Biochemist: A loop arginine sits in the middle of this site on HypA, a bacterial hydrogenase maturation factor. What surrounds it?

The target sequence is: MSIAVNIIDILKGEMEKHDAARLKGVKLKIGELTAIEPESLRFCFEALTEGTNMEGAALTIEEISLKGKCLTCNTTFKLDRYFTTLCPRCGGKPGNLISGRELDIESMEIE

The starting nanobody is: QVQLVESGGGLVQPGRSLRLSCAASGYLTVFFSRAWYRQAPGKQRELVASINIVGITYYADSVKGRFTISRDNGKNTVYLQMNSLKPEDTAVYYCNVGHEEYWGQGTQVTVSS

Predicted starting complex, target first:
């Protein structure tokens, strides 16, 4: 619930800055590490926007895999949430996260 | 087009504090996650801290409890409060917007007697 509220507050602020009449659509990038369930977020978004100038907006969610880079050979590979996966090329430990922490508003469409 | 300007680095004694700032221009960063990375000589660039658009934070184990990331969306600025600094924190610190898409020039932090 609080995640959806925060996103809506950001969108509302941008709509007010542009004197927008309606929100037509939003594209989100949501990283695996956030543990946000897209269907749950969509449900909350729809419930919280009912009766507002955001009602009926198309909510598009791109899920972004949790990926890291090997400390030894720099190979990029998919990680599990607990960081126990080892590099498939050399068996080394994961180093820096490449992706999976995102919670971004990629775009919004207004009228 | 995004320009990121880091500031607040310097030379400090162990146990002291610094606050880094990263101001963004040319792009509205309120829509994107922000992060600080660092790179010490001869080492890979490593994630230090990140904060997403709803304020959820992540910290490297080496800085957890000592560093705090925060953001001020009105100023398009992200901060890194670095307390209890150690010689091991010596590095160039880089700010990041949109995951790996946009990077600053970096600011040097040196912790030594």
């Amino acid at each position: 619930m609080s995640i959806a509220v925060n996103i809506i507050d950001i969108l509302k602020g941008e709509m007010e800055k542009h004197d927008a009449a309606r929100l037509k659509g939003v594209k989100l990038k949501i990283g695996e590490l956030t543990a946000i369930e897209p269907e749950s977020l969509r449900f909350c978004f729809e419930a919280l926007t009912e009766g507002t100038n955001m009602e009926g907006a198309a909510l598009t969610i791109e899920e972004i895999s949790l990926k890291g880079k090997c400390l030894t050979c720099n190979t990029t590979f998919k990680l599990d949430r607990y960081f126990t996966t080892l590099c498939p090329r050399c068996g080394g430990k994961p180093g820096n996260l490449i992706s999976g922490r995102e919670l971004d508003i990629e775009s919004m469409e207004i009228e | 087009q995004v320009q990121l300007v880091e500031s607040g680095g310097g030379l400090v004694q162990p146990g002291r504090s610094l606050r880094l700032s990263c101001a963004a221009s040319g792009y509205l960063t309120v829509f994107f996650s922000r992060a600080w990375y660092r790179q010490a000589p001869g080492k890979q660039r490593e994630l230090v801290a990140s904060i997403n658009i709803v304020g959820i934070t992540y910290y490297a184990d080496s800085v957890k409890g000592r560093f705090t990331i925060s953001r001020d969306n009105g100023k398009n600025t992200v901060y890194l409060q670095m307390n209890s600094l150690k010689p091991e924190d010596t590095a160039v610190y880089y700010c990041n917007v949109g995951h790996e898409e946009y990077w600053g020039q970096g600011t040097q932090v040196t912790v030594s007697s």

Structural biologist: That is target R101, which leads into a strand carrying L103, D104 and I105, beside a helix bearing N6, I10 and E14. The binder's CDR1 and CDR2 meet the strand and helix, while its framework reaches R101. Numbering is sequential along each chain, not by an antibody scheme. All structures and binding changes here are computed, and none has been checked by measurement.

Biochemist: What does I53F/Y58D do in CDR2?

Structural biologist: Predicted affinity falls sharply. Binder I53 originally rests against target I10 and L103 through I105, and Y58 against target L33. The candidate has no reliable pose, so the contacts cannot tell us why.

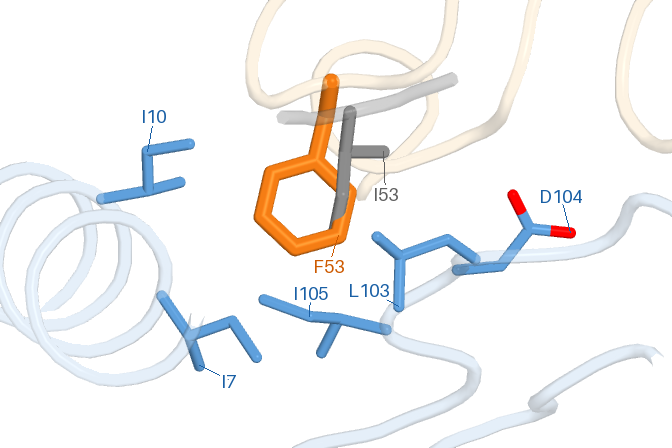
I53F near target I10 and L103 through I105, with the old side chain gray, the new one orange and target residues blue. Each close-up shows one of several predicted models, with close polar atoms joined by dashes; the text goes by what most predictions agree on, which may be fewer bonds.

Biochemist: And F32R, in CDR1?

Structural biologist: It is predicted to boost binding. Like the phenylalanine, the arginine lies against target D104, but it adds a hydrogen bond to the target's I105 backbone. A positive hydrogen-bond donor plausibly suits this acidic strand. This becomes the best design so far.

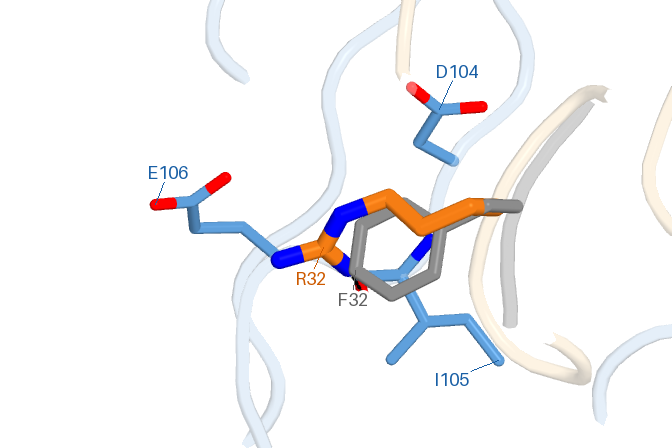
F32R beside target D104, I105 and E106.

Biochemist: What about adding L28M/V54F?

Structural biologist: Predicted binding is weaker. Binder residue 28 moves from target E14 to S107 and M108. Residue 54 keeps target N6 and L103 and gains I3 and I10, while binder I53 loses target D104. The ring may displace its neighbour, though either mutation could be responsible.

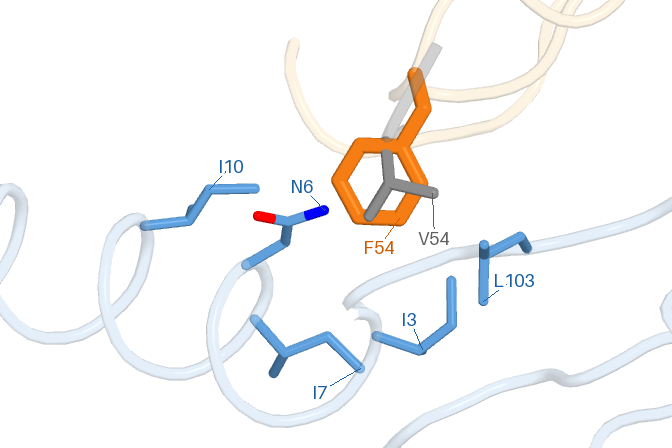
V54F among target I3, N6, I7, I10 and L103.

Biochemist: How does L28A fare?

Structural biologist: It is predicted to be tolerated, with essentially no change. Alanine gives up the leucine's contact with target E14, suggesting that contact contributes little. The best design so far still carries only F32R.

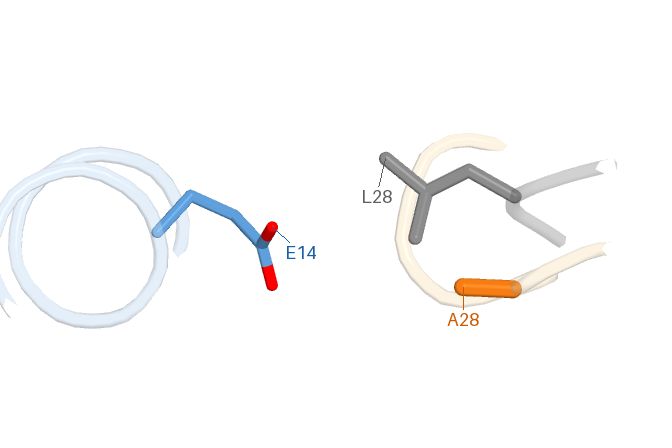
L28A near target E14.

Biochemist: Then N52H/E100D, spanning CDR2 and CDR3?

Structural biologist: The pair is predicted to be severely damaging. Beforehand, binder N52 sits against target L103 and E100 only grazes target I98. No dependable pose emerges afterwards, leaving the cause open.

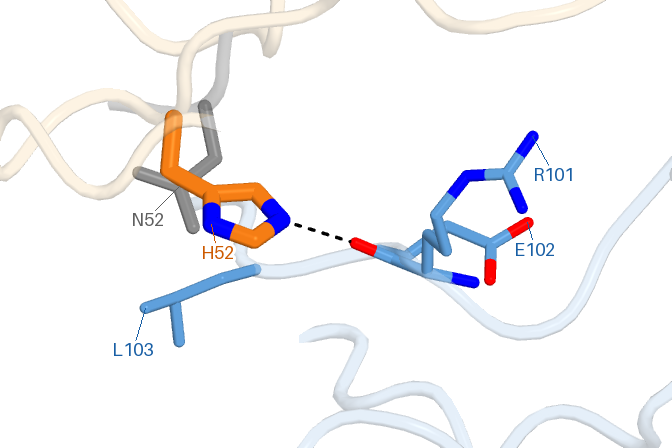
N52H by target R101, E102 and L103.

Biochemist: What happens with L28I/F31L in CDR1?

Structural biologist: Predicted affinity rises. Binder residue 28 lets go of target E14. L31 loses the ring's contacts with target I10 and M108, but keeps E14, I105 and the backbone hydrogen bond to I105. Elsewhere, binder S33 gains a bond to the target's L103 backbone and L47 reaches target L97, while S50 loses its bond to target R101. The smaller side chain may let the loop settle, but neither mutation is isolated. Both join F32R in the best design so far.

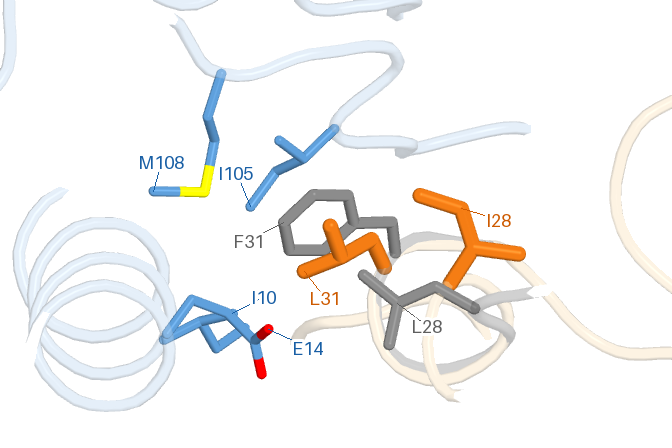
F31L and L28I with target I10, E14, I105 and M108.

Biochemist: From there, what does A35L do?

Structural biologist: It is predicted to destabilize the complex. The alanine just brushes target R101, and leucine finds no lasting contact. Binder Y37 and L47 both lose R101, although Y58 picks it up. The extra bulk probably disturbs how the framework holds that arginine.

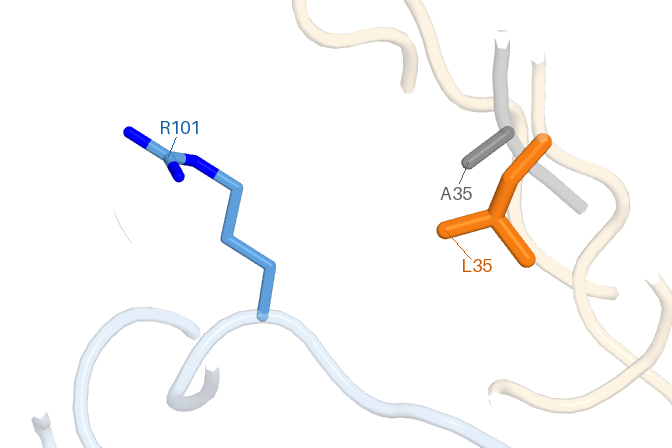
A35L near target R101.

Biochemist: And I53F paired with V54L?

Structural biologist: Predicted binding is much weaker. F53 keeps the isoleucine's partners and adds target I7, and L54 still meets target N6 and L103. However, binder R45 loses its backbone bond to target N96, and Y58 loses target L33. Larger residues here may tilt the binder away elsewhere.

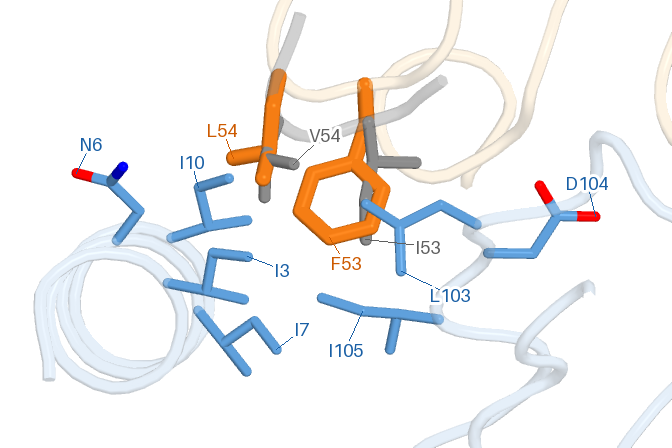
I53F and V54L against target N6, I7, I10 and L103 through I105.

Biochemist: What about the charged pair S33D/G98R?

Structural biologist: Predicted affinity falls steeply. Binder S33 hydrogen-bonds to target D104 and the L103 backbone. Aspartate keeps only its own backbone bond to D104 and puts two negative charges together, which is probably unfavorable. Binder R98 bonds to the target's I98 backbone, where glycine hardly engaged the target, but binder Y37 and R45 lose their hydrogen bonds. Either mutation may contribute.

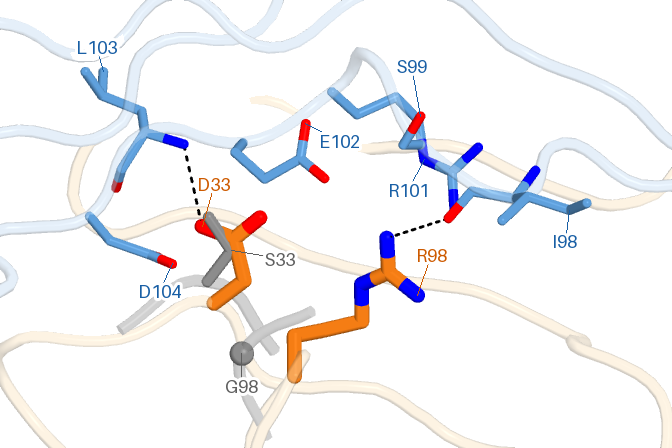
S33D and G98R beside target I98 and R101 through D104.

Biochemist: How does N52G do alone?

Structural biologist: It is predicted to diminish binding greatly. Glycine retains only a trace of the asparagine's contact with target L103. Removing the side chain probably leaves a gap and may loosen CDR2.

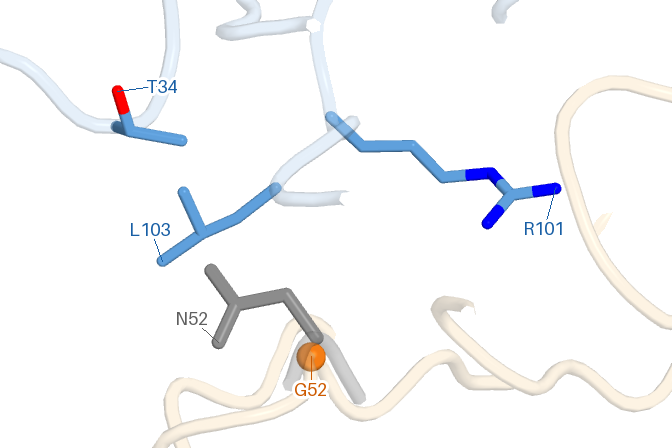
N52G near target T34, R101 and L103.

Biochemist: What comes of V54N/Y58V?

Structural biologist: This candidate is predicted to be damaging. N54 keeps the valine's contacts, adds target I3 and hydrogen-bonds to target N6, as does the backbone of binder I53. V58 keeps target L33 but loses L97, which the tyrosine now reaches in the best design so far. The new bonds may not repay burying a polar group or losing the ring.

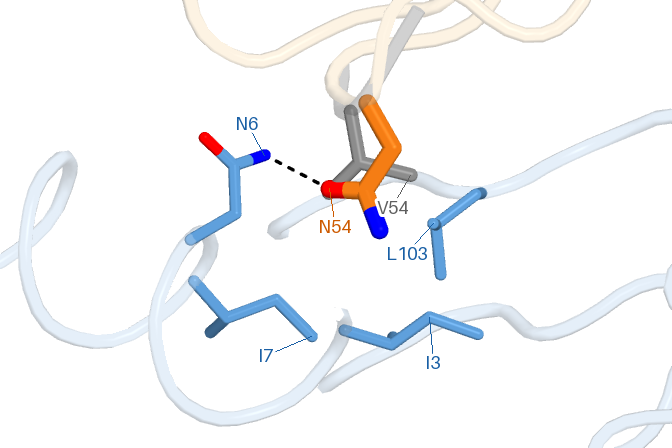
V54N with target I3, N6, I7 and L103.

Biochemist: And N52R/Y58G?

Structural biologist: Predicted binding is far weaker. The original side chains cover target L103, L33 and L97. With one lengthened and the other removed, the pose is too uncertain to assign a cause.

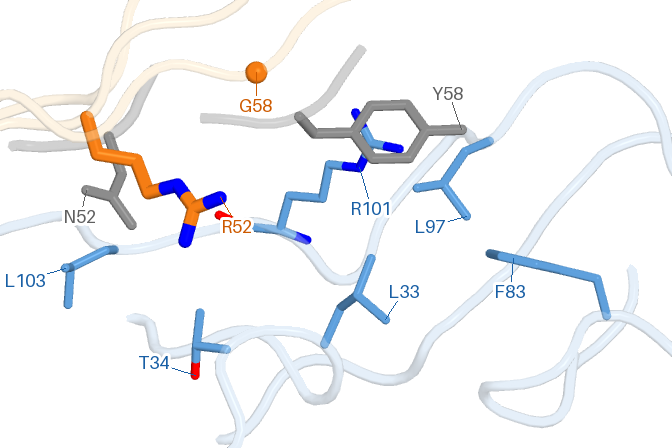
N52R and Y58G near target L33, L97, R101 and L103.

Biochemist: What does N52V do?

Structural biologist: It is predicted to destabilize the complex substantially. Valine keeps target L103 and adds E102, and binder Y27 reaches target E14 and K17. Yet binder Y37 and S50 lose target R101, and L47 loses target L97. Since glycine also fares badly, asparagine's particular shape and polarity seem to matter.

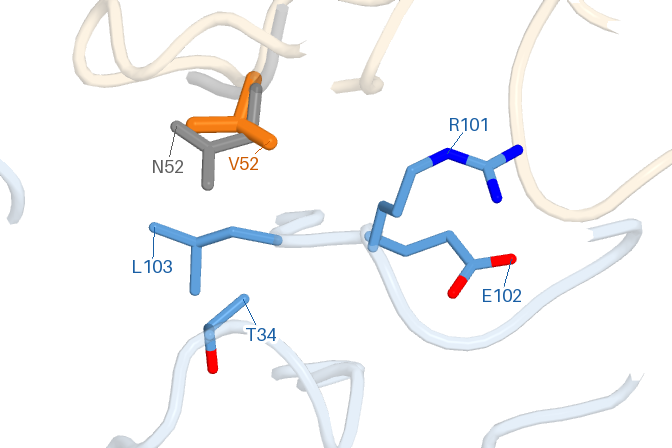
N52V next to target R101, E102 and L103.

Biochemist: How about two aromatics, V30Y/E100W?

Structural biologist: Predicted affinity falls. Y30 leans on target E14 and hydrogen-bonds to it, where valine made only a glancing contact. W100 loses the glutamate's faint touch on target I98. Binder S50 regains its bond to target R101, while L47 loses target L97. These changes do not clearly explain the result.

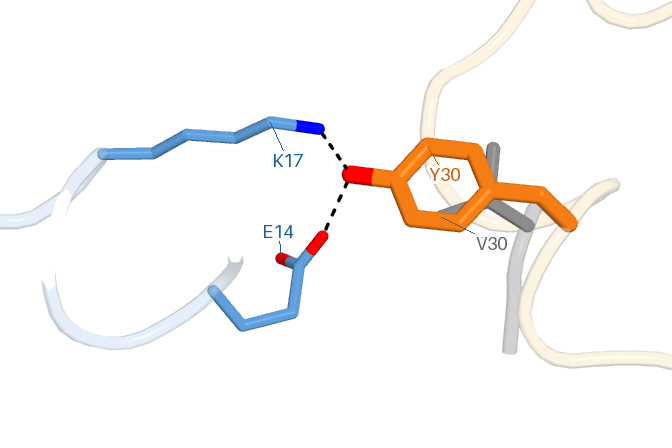
V30Y near target E14 and K17.

Biochemist: And N52W/V54M?

Structural biologist: They are predicted to diminish binding severely, and no trustworthy pose results. Both original residues contact target L103, with V54 also against target N6. Crowding is plausible, but only an inference.

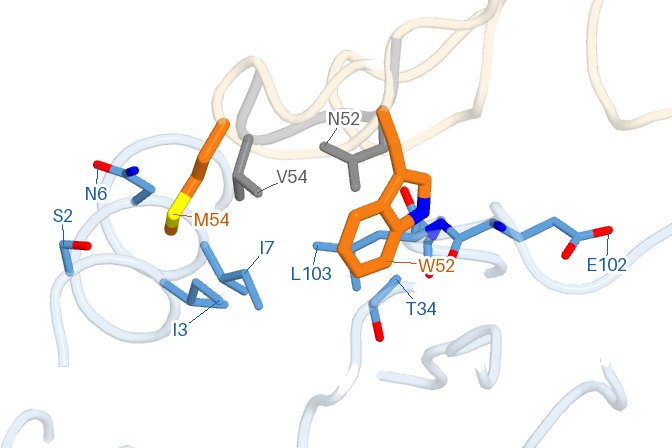
V54M and N52W laid onto the earlier design's pose, near target I3, N6 and L103.

Biochemist: What about two aspartates, Y58D/H99D?

Structural biologist: Predicted binding is much weaker. Binder H99 touches target S99 and hydrogen-bonds to E102. D99 loses that bond and sits near the acidic target residues E102 and D104, which probably repel it. D58 also trades target L33 and L97 for R101, so the cost may be shared.

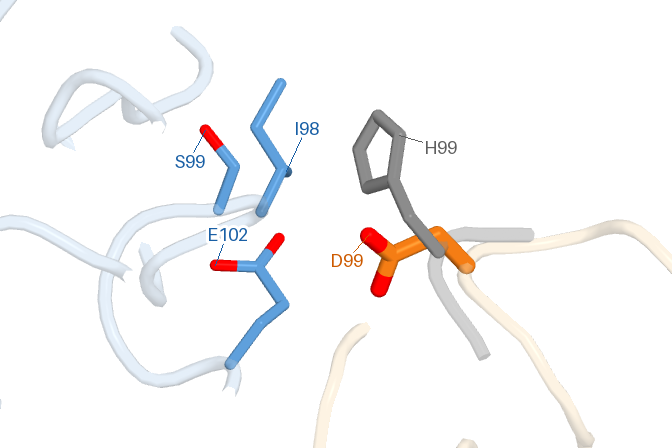
H99D beside target I98, S99 and E102.

Biochemist: How does A35D/Y58K fare?

Structural biologist: It is predicted to be highly damaging. Binder D35, like alanine, scarcely reaches target R101 and forms no salt bridge. K58 loses target L97 and only skims L33, and binder S33 loses its bond to the target's L103 backbone. Lysine is probably a poor cover for those leucines, though the aspartate may also hurt.

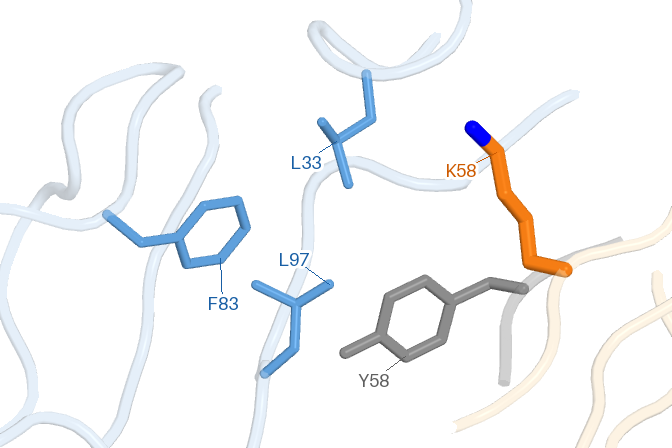
Y58K near target L33, F83 and L97.

Biochemist: And S50G/I53L?

Structural biologist: Predicted affinity falls. Binder residue 50 loses target R101, as do Y37 and L47, while L53 keeps target I10, D104 and I105 but loses L103. Binder R32 gains a salt bridge to target E106 and Y58 meets R101, apparently without making up the difference.

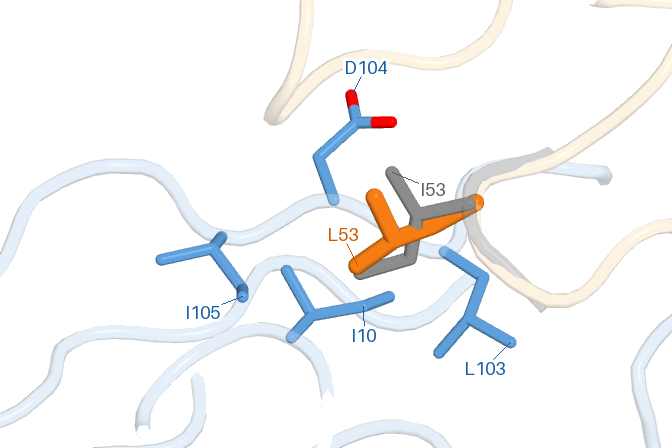
I53L against target I10 and L103 through I105.

Biochemist: Which design comes out best overall?

Structural biologist: The one carrying L28I/F31L/F32R. Its predicted binding is stronger than the starting design's, and the modelled interface is moderately confident.

Its sequence is: QVQLVESGGGLVQPGRSLRLSCAASGYITVLRSRAWYRQAPGKQRELVASINIVGITYYADSVKGRFTISRDNGKNTVYLQMNSLKPEDTAVYYCNVGHEEYWGQGTQVTVSS

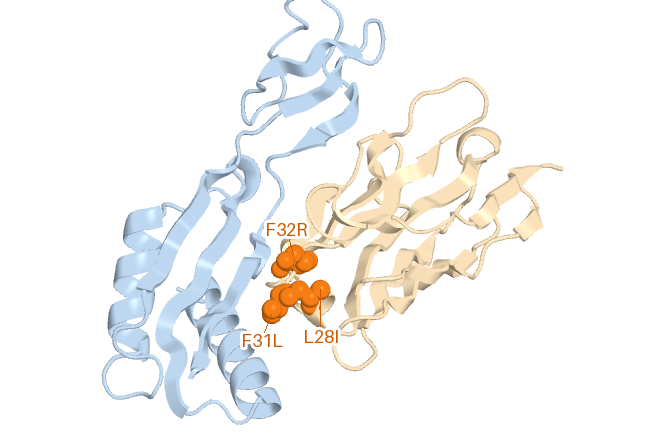
The final complex, with the target pale blue, the binder pale orange and side chains that differ from the start as orange spheres.

Biochemist: So what does this target want from a binder?

Structural biologist: The predictions favor a CDR1 that hydrogen-bonds along the target's L103 to E106 strand, with arginine at binder position 32 and a small, neutral serine at 33. Leucine suits 31, at least alongside I28, and position 28 needs no target contact.

In CDR2, they favor N52 against target L103, compact hydrophobic I53 and V54 between helix and strand, and aromatic Y58 over target L33 and L97. Binder Y37, L47 and S50 surround target R101, apparently helped by a small residue at 35, and binder H99 bonds to target E102.

They argue against replacing N52, enlarging 35, 53 or 54, removing the ring at 58, or placing acids near target E102 and D104, although much of that evidence comes from paired mutations. Extra local contacts often accompany weaker predicted binding when established ones are lost elsewhere.